An aspartate on a surface loop of D-ribose pyranase from Lacticaseibacillus sits at the heart of this site, surrounded by the heavy-chain loops of an antibody Fv. All structures and outcomes here are computed, and none is measured.

The target sequence is: MKKGVLLNSQISAVVADMGHWDTLGIGDLGMPVPKGTKKIDLSVKMGTPDLITVLRTTLTELEIQRVFLASEMKTENPKQLASIKKTVGDVPIVFIPQMELQDKVANTKAFVRTGEASHYSNVILESGVTF

The starting antibody is: VH: EVQLVESGGGLVQPGGSLRLSCAASGFDFELFRIHWVRQAPGKGLEWVAYINPRFGSASYADSVKGRFTISADTSKNTAYLQMNSLRAEDTAVYYCARHFVDDDGVATGAFGYWGQGTLVTVSS VL: DIQMTQSPSSLSASVGDRVTITCRASQSIDDYLAWYQQKPGKAPKLLIYSASTLLSGVPSRFSGSRSGTDFTLTISSLQPEDFATYYCQQYYSGPPWTFGQGTKVEIK

Here is the predicted structure of the unmutated complex.
Amino acid sequence: MKKGVLLNSQISAVVADMGHWDTLGIGDLGMPVPKGTKKIDLSVKMGTPDLITVLRTTLTELEIQRVFLASEMKTENPKQLASIKKTVGDVPIVFIPQMELQDKVANTKAFVRTGEASHYSNVILESGVTF
Amino acid sequence: EVQLVESGGGLVQPGGSLRLSCAASGFDFELFRIHWVRQAPGKGLEWVAYINPRFGSASYADSVKGRFTISADTSKNTAYLQMNSLRAEDTAVYYCARHFVDDDGVATGAFGYWGQGTLVTVSS
Amino acid sequence: DIQMTQSPSSLSASVGDRVTITCRASQSIDDYLAWYQQKPGKAPKLLIYSASTLLSGVPSRFSGSRSGTDFTLTISSLQPEDFATYYCQQYYSGPPWTFGQGTKVEIK
């Protein structure tokens, strides 16, 4: 059995394949995922699993240098924004319009769909390096 | 108030070992990497290493890789730099540092918080 | 690694002078640049982040600007407490985070 906190095989495979600058999306039930982008659907029911659980677990295995979030979160979902800030710690956040964030999904190595139902609850993680 | 306090500096012979400590307070220790940045006498600043206390992940400058080991004890809010196989070129003031967080609560890659430094002298 | 080339290495100036220090990045770093002031025997102090944003409590005589990969720290009217060494630092890519070699500002 894997010894680490991240047990999910599909996320683990993507993280293992990611290099510097590669991106991974994690988001809510409603986020459009373009044809051709790998979608890892973890949703079981409304709210399960939530965004923060999946994000925190992924960050145990992925070194990130930057996080992209929708600018709309600042006004429309400040509670989730606060939770994301706490979860990503000292990693810089770049706010962009939701439509631009959706366009960035096309360039991710995968998009992880959670059961998260709150609005604008999407993150794009940009990989750093440990060396 | 964010505070970082280094200790453990001193005089050591080449090939020797020394352990530095960085005691942190005034912030959630698990949320921020702790960096070491050094400055040789009369010289500039060189990033040395970081530890991410939450995940235990670490990174090292090429100049110290394989000789230095960084660690953290979250129960004590303290980071450690174990320095082995010390060389004359490791002589420096060693600062621990943390990233700056802007007015919007967003972290930057700038170093906003520094300790007062601890001097390490490697000399025959 | 991204190299930061800082100039001049030192300068002499009088109180009231306008002082300009430059830093050039070896590649594009957007605005991910910081400026520090360091006095003898003290830790560096962050003055500016994002190339041009002053920290709260930093005097308005300090300013930062960017032109492409060239970054400038300006002190509009030098004060006695401004005699120090100044460093730029990129944070576009790290590890490693890299610093300029420093500029010592001395009394003329």

Numbering runs sequentially along each chain, and residues without a chain label belong to the target. The aspartate is D90, contacted by heavy-chain L31, F32, R33, H99 and A107. Heavy-chain R33 also reaches E63, while the light chain rests against W21, V129 and T130.

The first mutant carries heavy-chain S57R in CDR-H2, where the serine only grazes E63. It is predicted to bind more tightly and becomes the current lead. The arginine forms a salt bridge with E63 and hydrogen bonds to the backbone of L59 and T60, although heavy-chain R33 loses its own bridge to E63. A long, positive side chain probably suits this meeting of an acid and the carbonyls at a helix end.

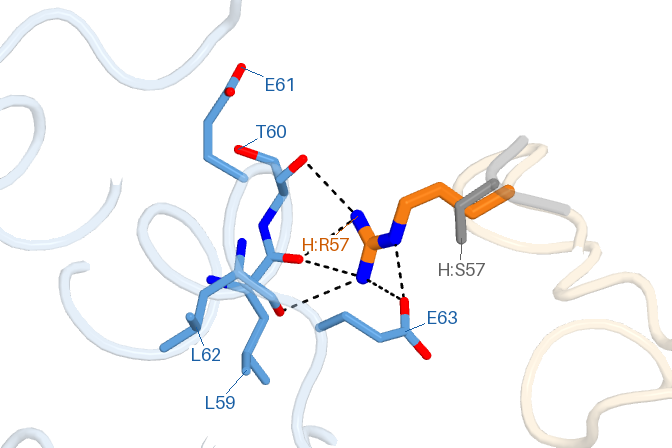
Heavy-chain S57R beside target L59, T60 and E63, with the old side chain gray, the new one orange and target residues blue. Each close-up shows one of several predicted models, with close polar atoms joined by dashes; the text counts only contacts that most of the models share.

Heavy-chain A107P alters a CDR-H3 alanine that lies against D90. Predicted binding is essentially unchanged, so the alanine stays. Proline touches V91 and I93 as well as D90, and light-chain Y32 gains a hydrogen bond to R66, but these additions bring no evident benefit.

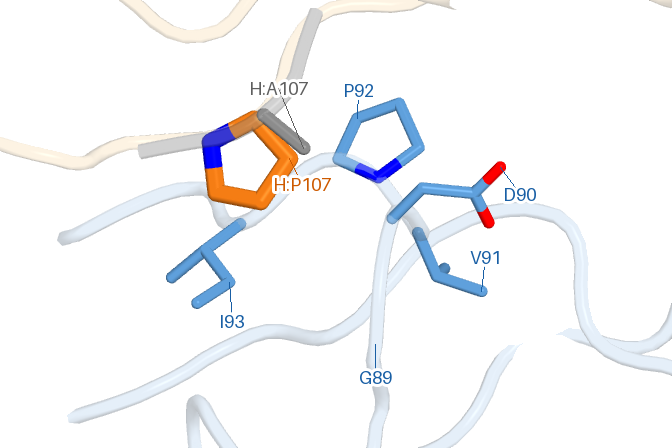
Heavy-chain A107P with the target stretch from G89 to I93.

The next mutant combines heavy-chain H99F and V106Y in CDR-H3, where the histidine contacts D90 and the valine I93. The calculation favors the pair, and both are carried forward. Phenylalanine stays against D90, tyrosine spreads across K85, I93 and F95, and heavy-chain R33 recovers its bridge to E63. Fuller coverage of a largely nonpolar patch may explain the gain, though neither change is tested alone.

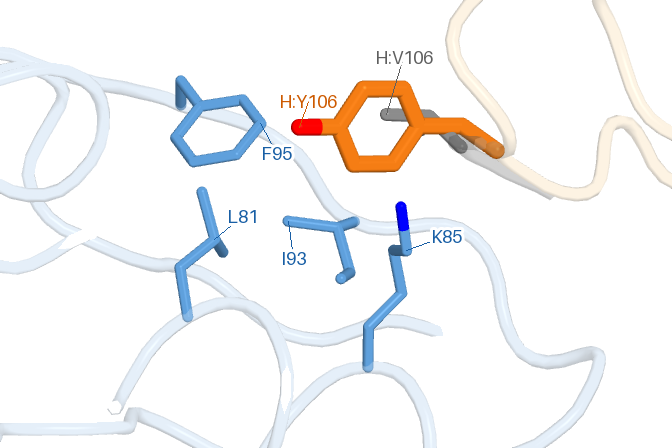
Heavy-chain V106Y among target L81, K85, I93 and F95.

In the same loop, heavy-chain T108V replaces a threonine that just brushes P92. This mutant is expected to be a stronger binder and takes over as the current lead. Valine, with a methyl in place of the hydroxyl, makes equally little contact with P92, so the contacts do not explain the improvement.

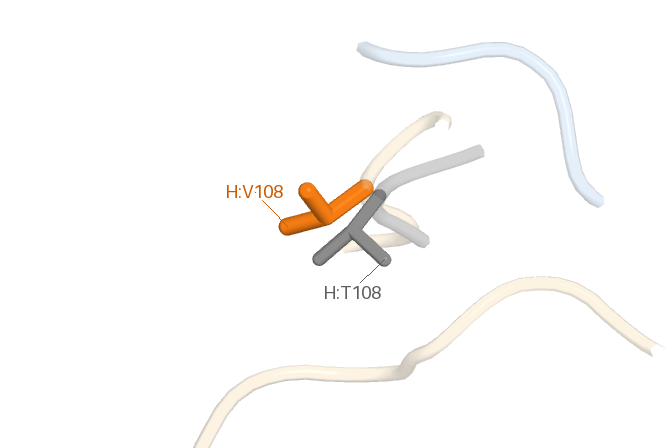
Heavy-chain T108V, with no target residue near enough to draw.

Light-chain Y91D and Y92K exchange neighboring CDR-L3 tyrosines. The first scarcely reaches R66, while the second lies on W21 and hydrogen bonds to R66 through its backbone. The mutant is predicted to bind more weakly and is dropped. Lysine keeps both contacts, and the aspartate's backbone adds a bond to R66. Trading aromatic rings for charges may weaken packing or raise the cost of shedding water.

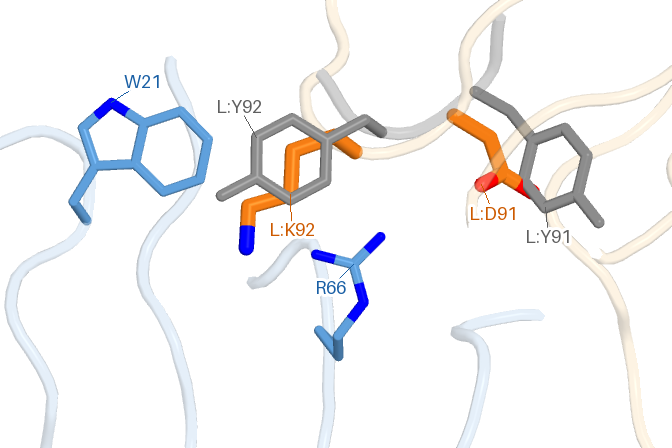
Light-chain Y91D and Y92K near target W21 and R66.

Heavy-chain S59F and G109I enlarge a CDR-H2 serine that now only skims T130 and F131, and a CDR-H3 glycine that grazes P92. The calculation disfavors this mutant, and the current lead stands. Phenylalanine meets E63 and T130, and isoleucine meets P92. However, heavy-chain R57 loses a bond it has acquired to the L62 backbone, heavy-chain Y106 loses a contact with L81, and light-chain P95 leaves V129. The added bulk may displace better contacts.

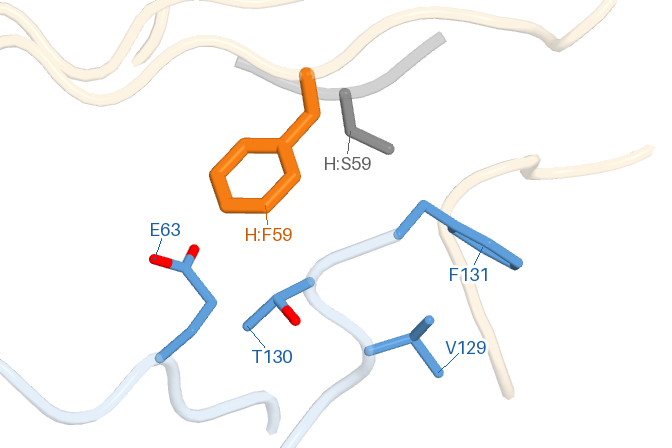
Heavy-chain S59F with target E63, V129, T130 and F131.

Heavy-chain R33Y replaces the CDR-H1 arginine that forms salt bridges with both E63 and D90. A much weaker binder is expected, and the arginine is retained. Tyrosine lies against E63, hydrogen bonds to it and keeps the backbone bond to D90. Being neutral, it cannot offset either acid's charge, which is the likely cost.

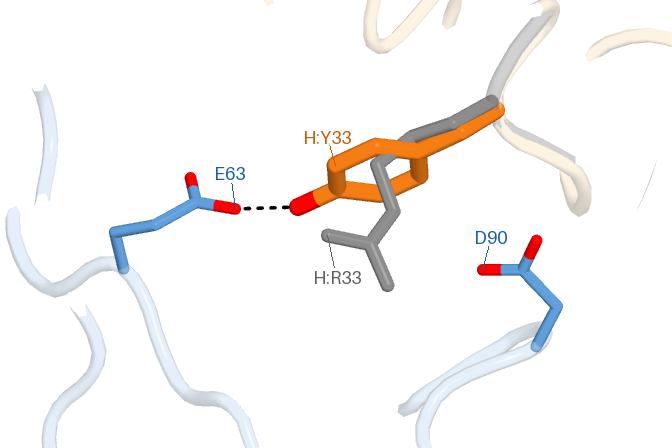
Heavy-chain R33Y with target E63 and D90.

Heavy-chain A107P returns on the updated lead, where the alanine still rests on D90. Again the calculation shows no clear preference, and the change is left out. Proline keeps the D90 contact, heavy-chain L31 gains contacts with K86 and G89, and heavy-chain Y106 loses L81. These shifts may roughly cancel.

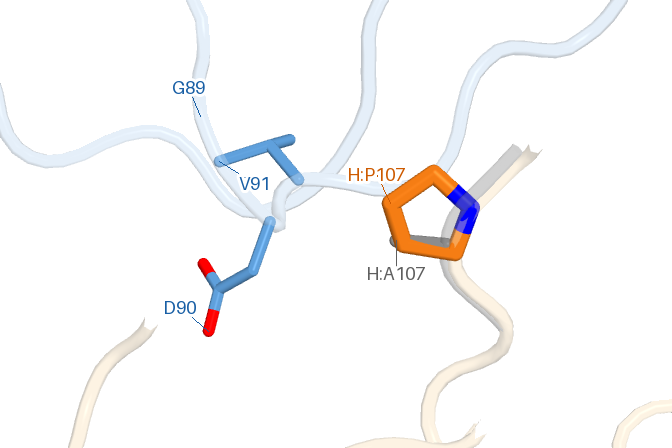
Heavy-chain A107P beside target G89, D90 and V91.

Another mutant pairs heavy-chain R57Y with light-chain Y91W. The arginine bridges to E63 and bonds to the backbone of L59, T60 and L62, whereas the light-chain tyrosine hardly touches R66. The pair is predicted to bind far more weakly and is discarded. The new tyrosine contacts E63 and T130, bonding to the latter's backbone, and tryptophan reaches P92. Light-chain S93 gains a bond to H20, while heavy-chain Y106 loses I93. Losing the arginine's polar network is a plausible cause, although the tryptophan may contribute.

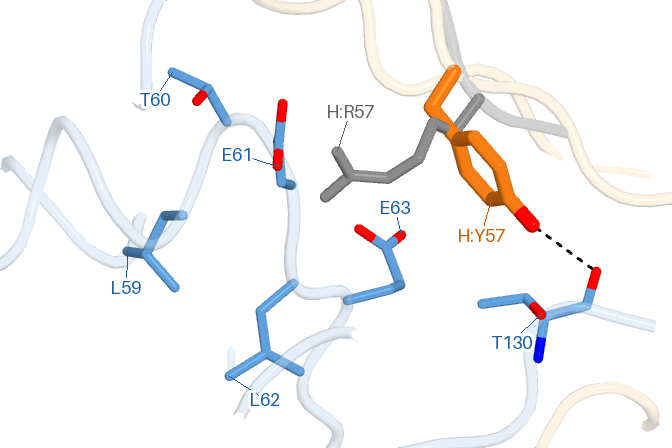
Heavy-chain R57Y with target L59 through E63 and T130.

Heavy-chain G105W and light-chain G94Y put rings in place of CDR3 glycines that lightly touch K85 and Q65, respectively. The calculation strongly disfavors the combination, and neither change is kept. Tryptophan contacts L81 and bonds through its backbone to K85, while tyrosine covers H20, W21 and Q65. Meanwhile, R66 loses its packing with light-chain Y32 and its bond to light-chain Y92, and light-chain P95 leaves V129. One or both glycines may provide room or backbone geometry that the loops need.

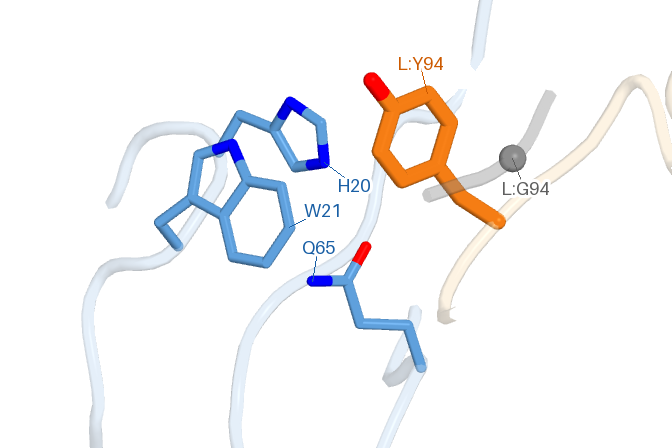
Light-chain G94Y near target H20, W21 and Q65.

Heavy-chain R57A and V108I alter the arginine that engages E63 and the nearby backbone, and the valine at the fringe of P92. This mutant is expected to be a weaker binder and is set aside. Alanine scarcely reaches E63, isoleucine has no consistent target contact, and heavy-chain Y106 loses L81. The missing salt bridge and hydrogen bonds again offer a likely explanation, though the two changes are not separated.

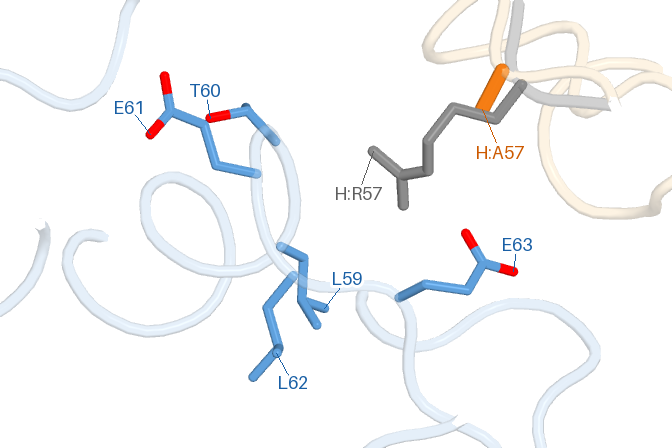
Heavy-chain R57A beside target L59 through E63.

Heavy-chain R33H and R54Y replace the arginine spanning E63 and D90 and a CDR-H2 arginine bonded to the T87 backbone. Predicted binding is far weaker, so both arginines stay. Histidine hydrogen bonds to both acids without forming salt bridges, tyrosine merely brushes R56, and heavy-chain Y106 loses L81. Together with heavy-chain R33Y, this suggests that hydrogen bonds cannot stand in for charge here, though the lost T87 bond may also matter.

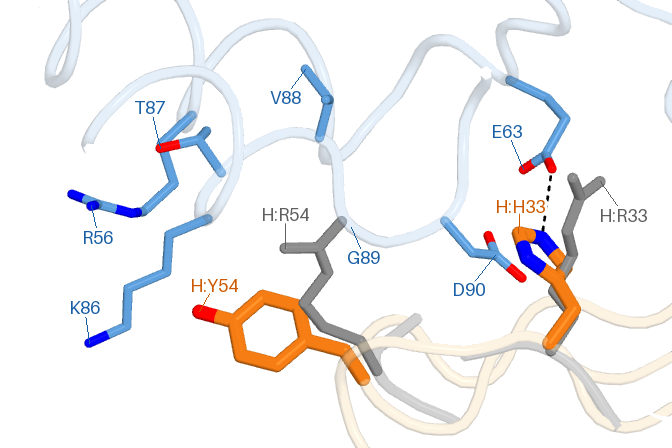
Heavy-chain R33H and R54Y with target R56, E63, T87 and D90.

Light-chain L54R changes a CDR-L2 leucine that makes no lasting contact with the target. The mutant is predicted to bind about as well as the current lead, which is kept. Arginine finds no steady partner either, probably because this position lies outside the interface.

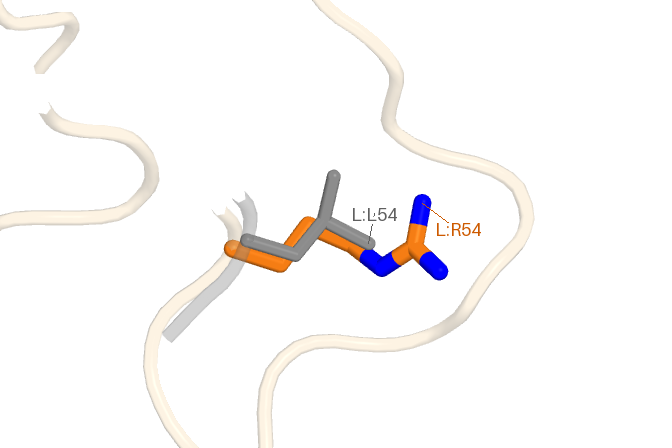
Light-chain L54R, with no target residue close enough to show.

Light-chain Y92F removes the hydroxyl from the tyrosine that rests on W21 and bonds through its backbone to R66. The calculation rates the two about equally, and tyrosine remains. Phenylalanine preserves both contacts, suggesting that the hydroxyl adds little.

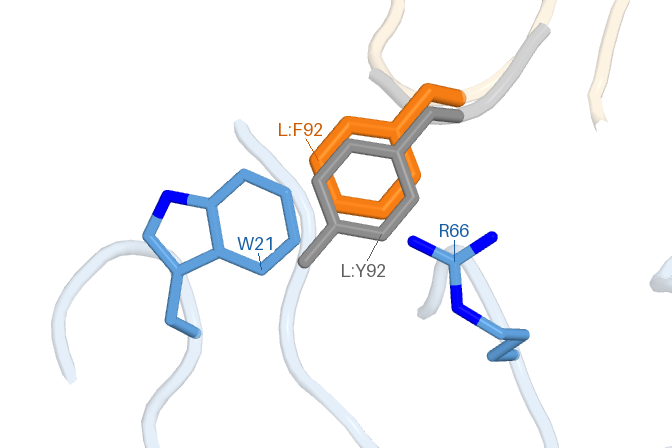
Light-chain Y92F beside target W21 and R66.

The best design overall carries heavy-chain S57R, H99F, V106Y and T108V. It is predicted to bind far more tightly than the starting antibody, and its interface is modelled with confidence.

Its sequence is: VH: EVQLVESGGGLVQPGGSLRLSCAASGFDFELFRIHWVRQAPGKGLEWVAYINPRFGRASYADSVKGRFTISADTSKNTAYLQMNSLRAEDTAVYYCARFFVDDDGYAVGAFGYWGQGTLVTVSS VL: DIQMTQSPSSLSASVGDRVTITCRASQSIDDYLAWYQQKPGKAPKLLIYSASTLLSGVPSRFSGSRSGTDFTLTISSLQPEDFATYYCQQYYSGPPWTFGQGTKVEIK

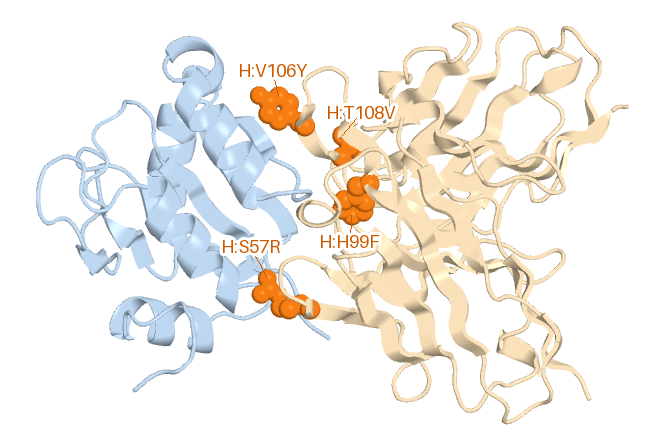
The final complex, with the target pale blue, the antibody pale orange and side chains that differ from the start as orange spheres.

Against this target, the predictions favor long, positive side chains facing the acids: heavy-chain R33 between E63 and D90, and heavy-chain R57 at E63 and the adjoining backbone. They also favor, as a pair, aromatic heavy-chain F99 against D90 and heavy-chain Y106 across L81, K85, I93 and F95. Valine is preferred to threonine at heavy-chain 108, for no clear structural reason, and either tyrosine or phenylalanine serves at light-chain 92 against W21.

The predictions argue against replacing either of those arginines. On the evidence of paired changes, they also discourage putting charges at light-chain 91 and 92, or bulk at heavy-chain S59 and the CDR3 glycines tested, where new contacts come at the expense of existing ones.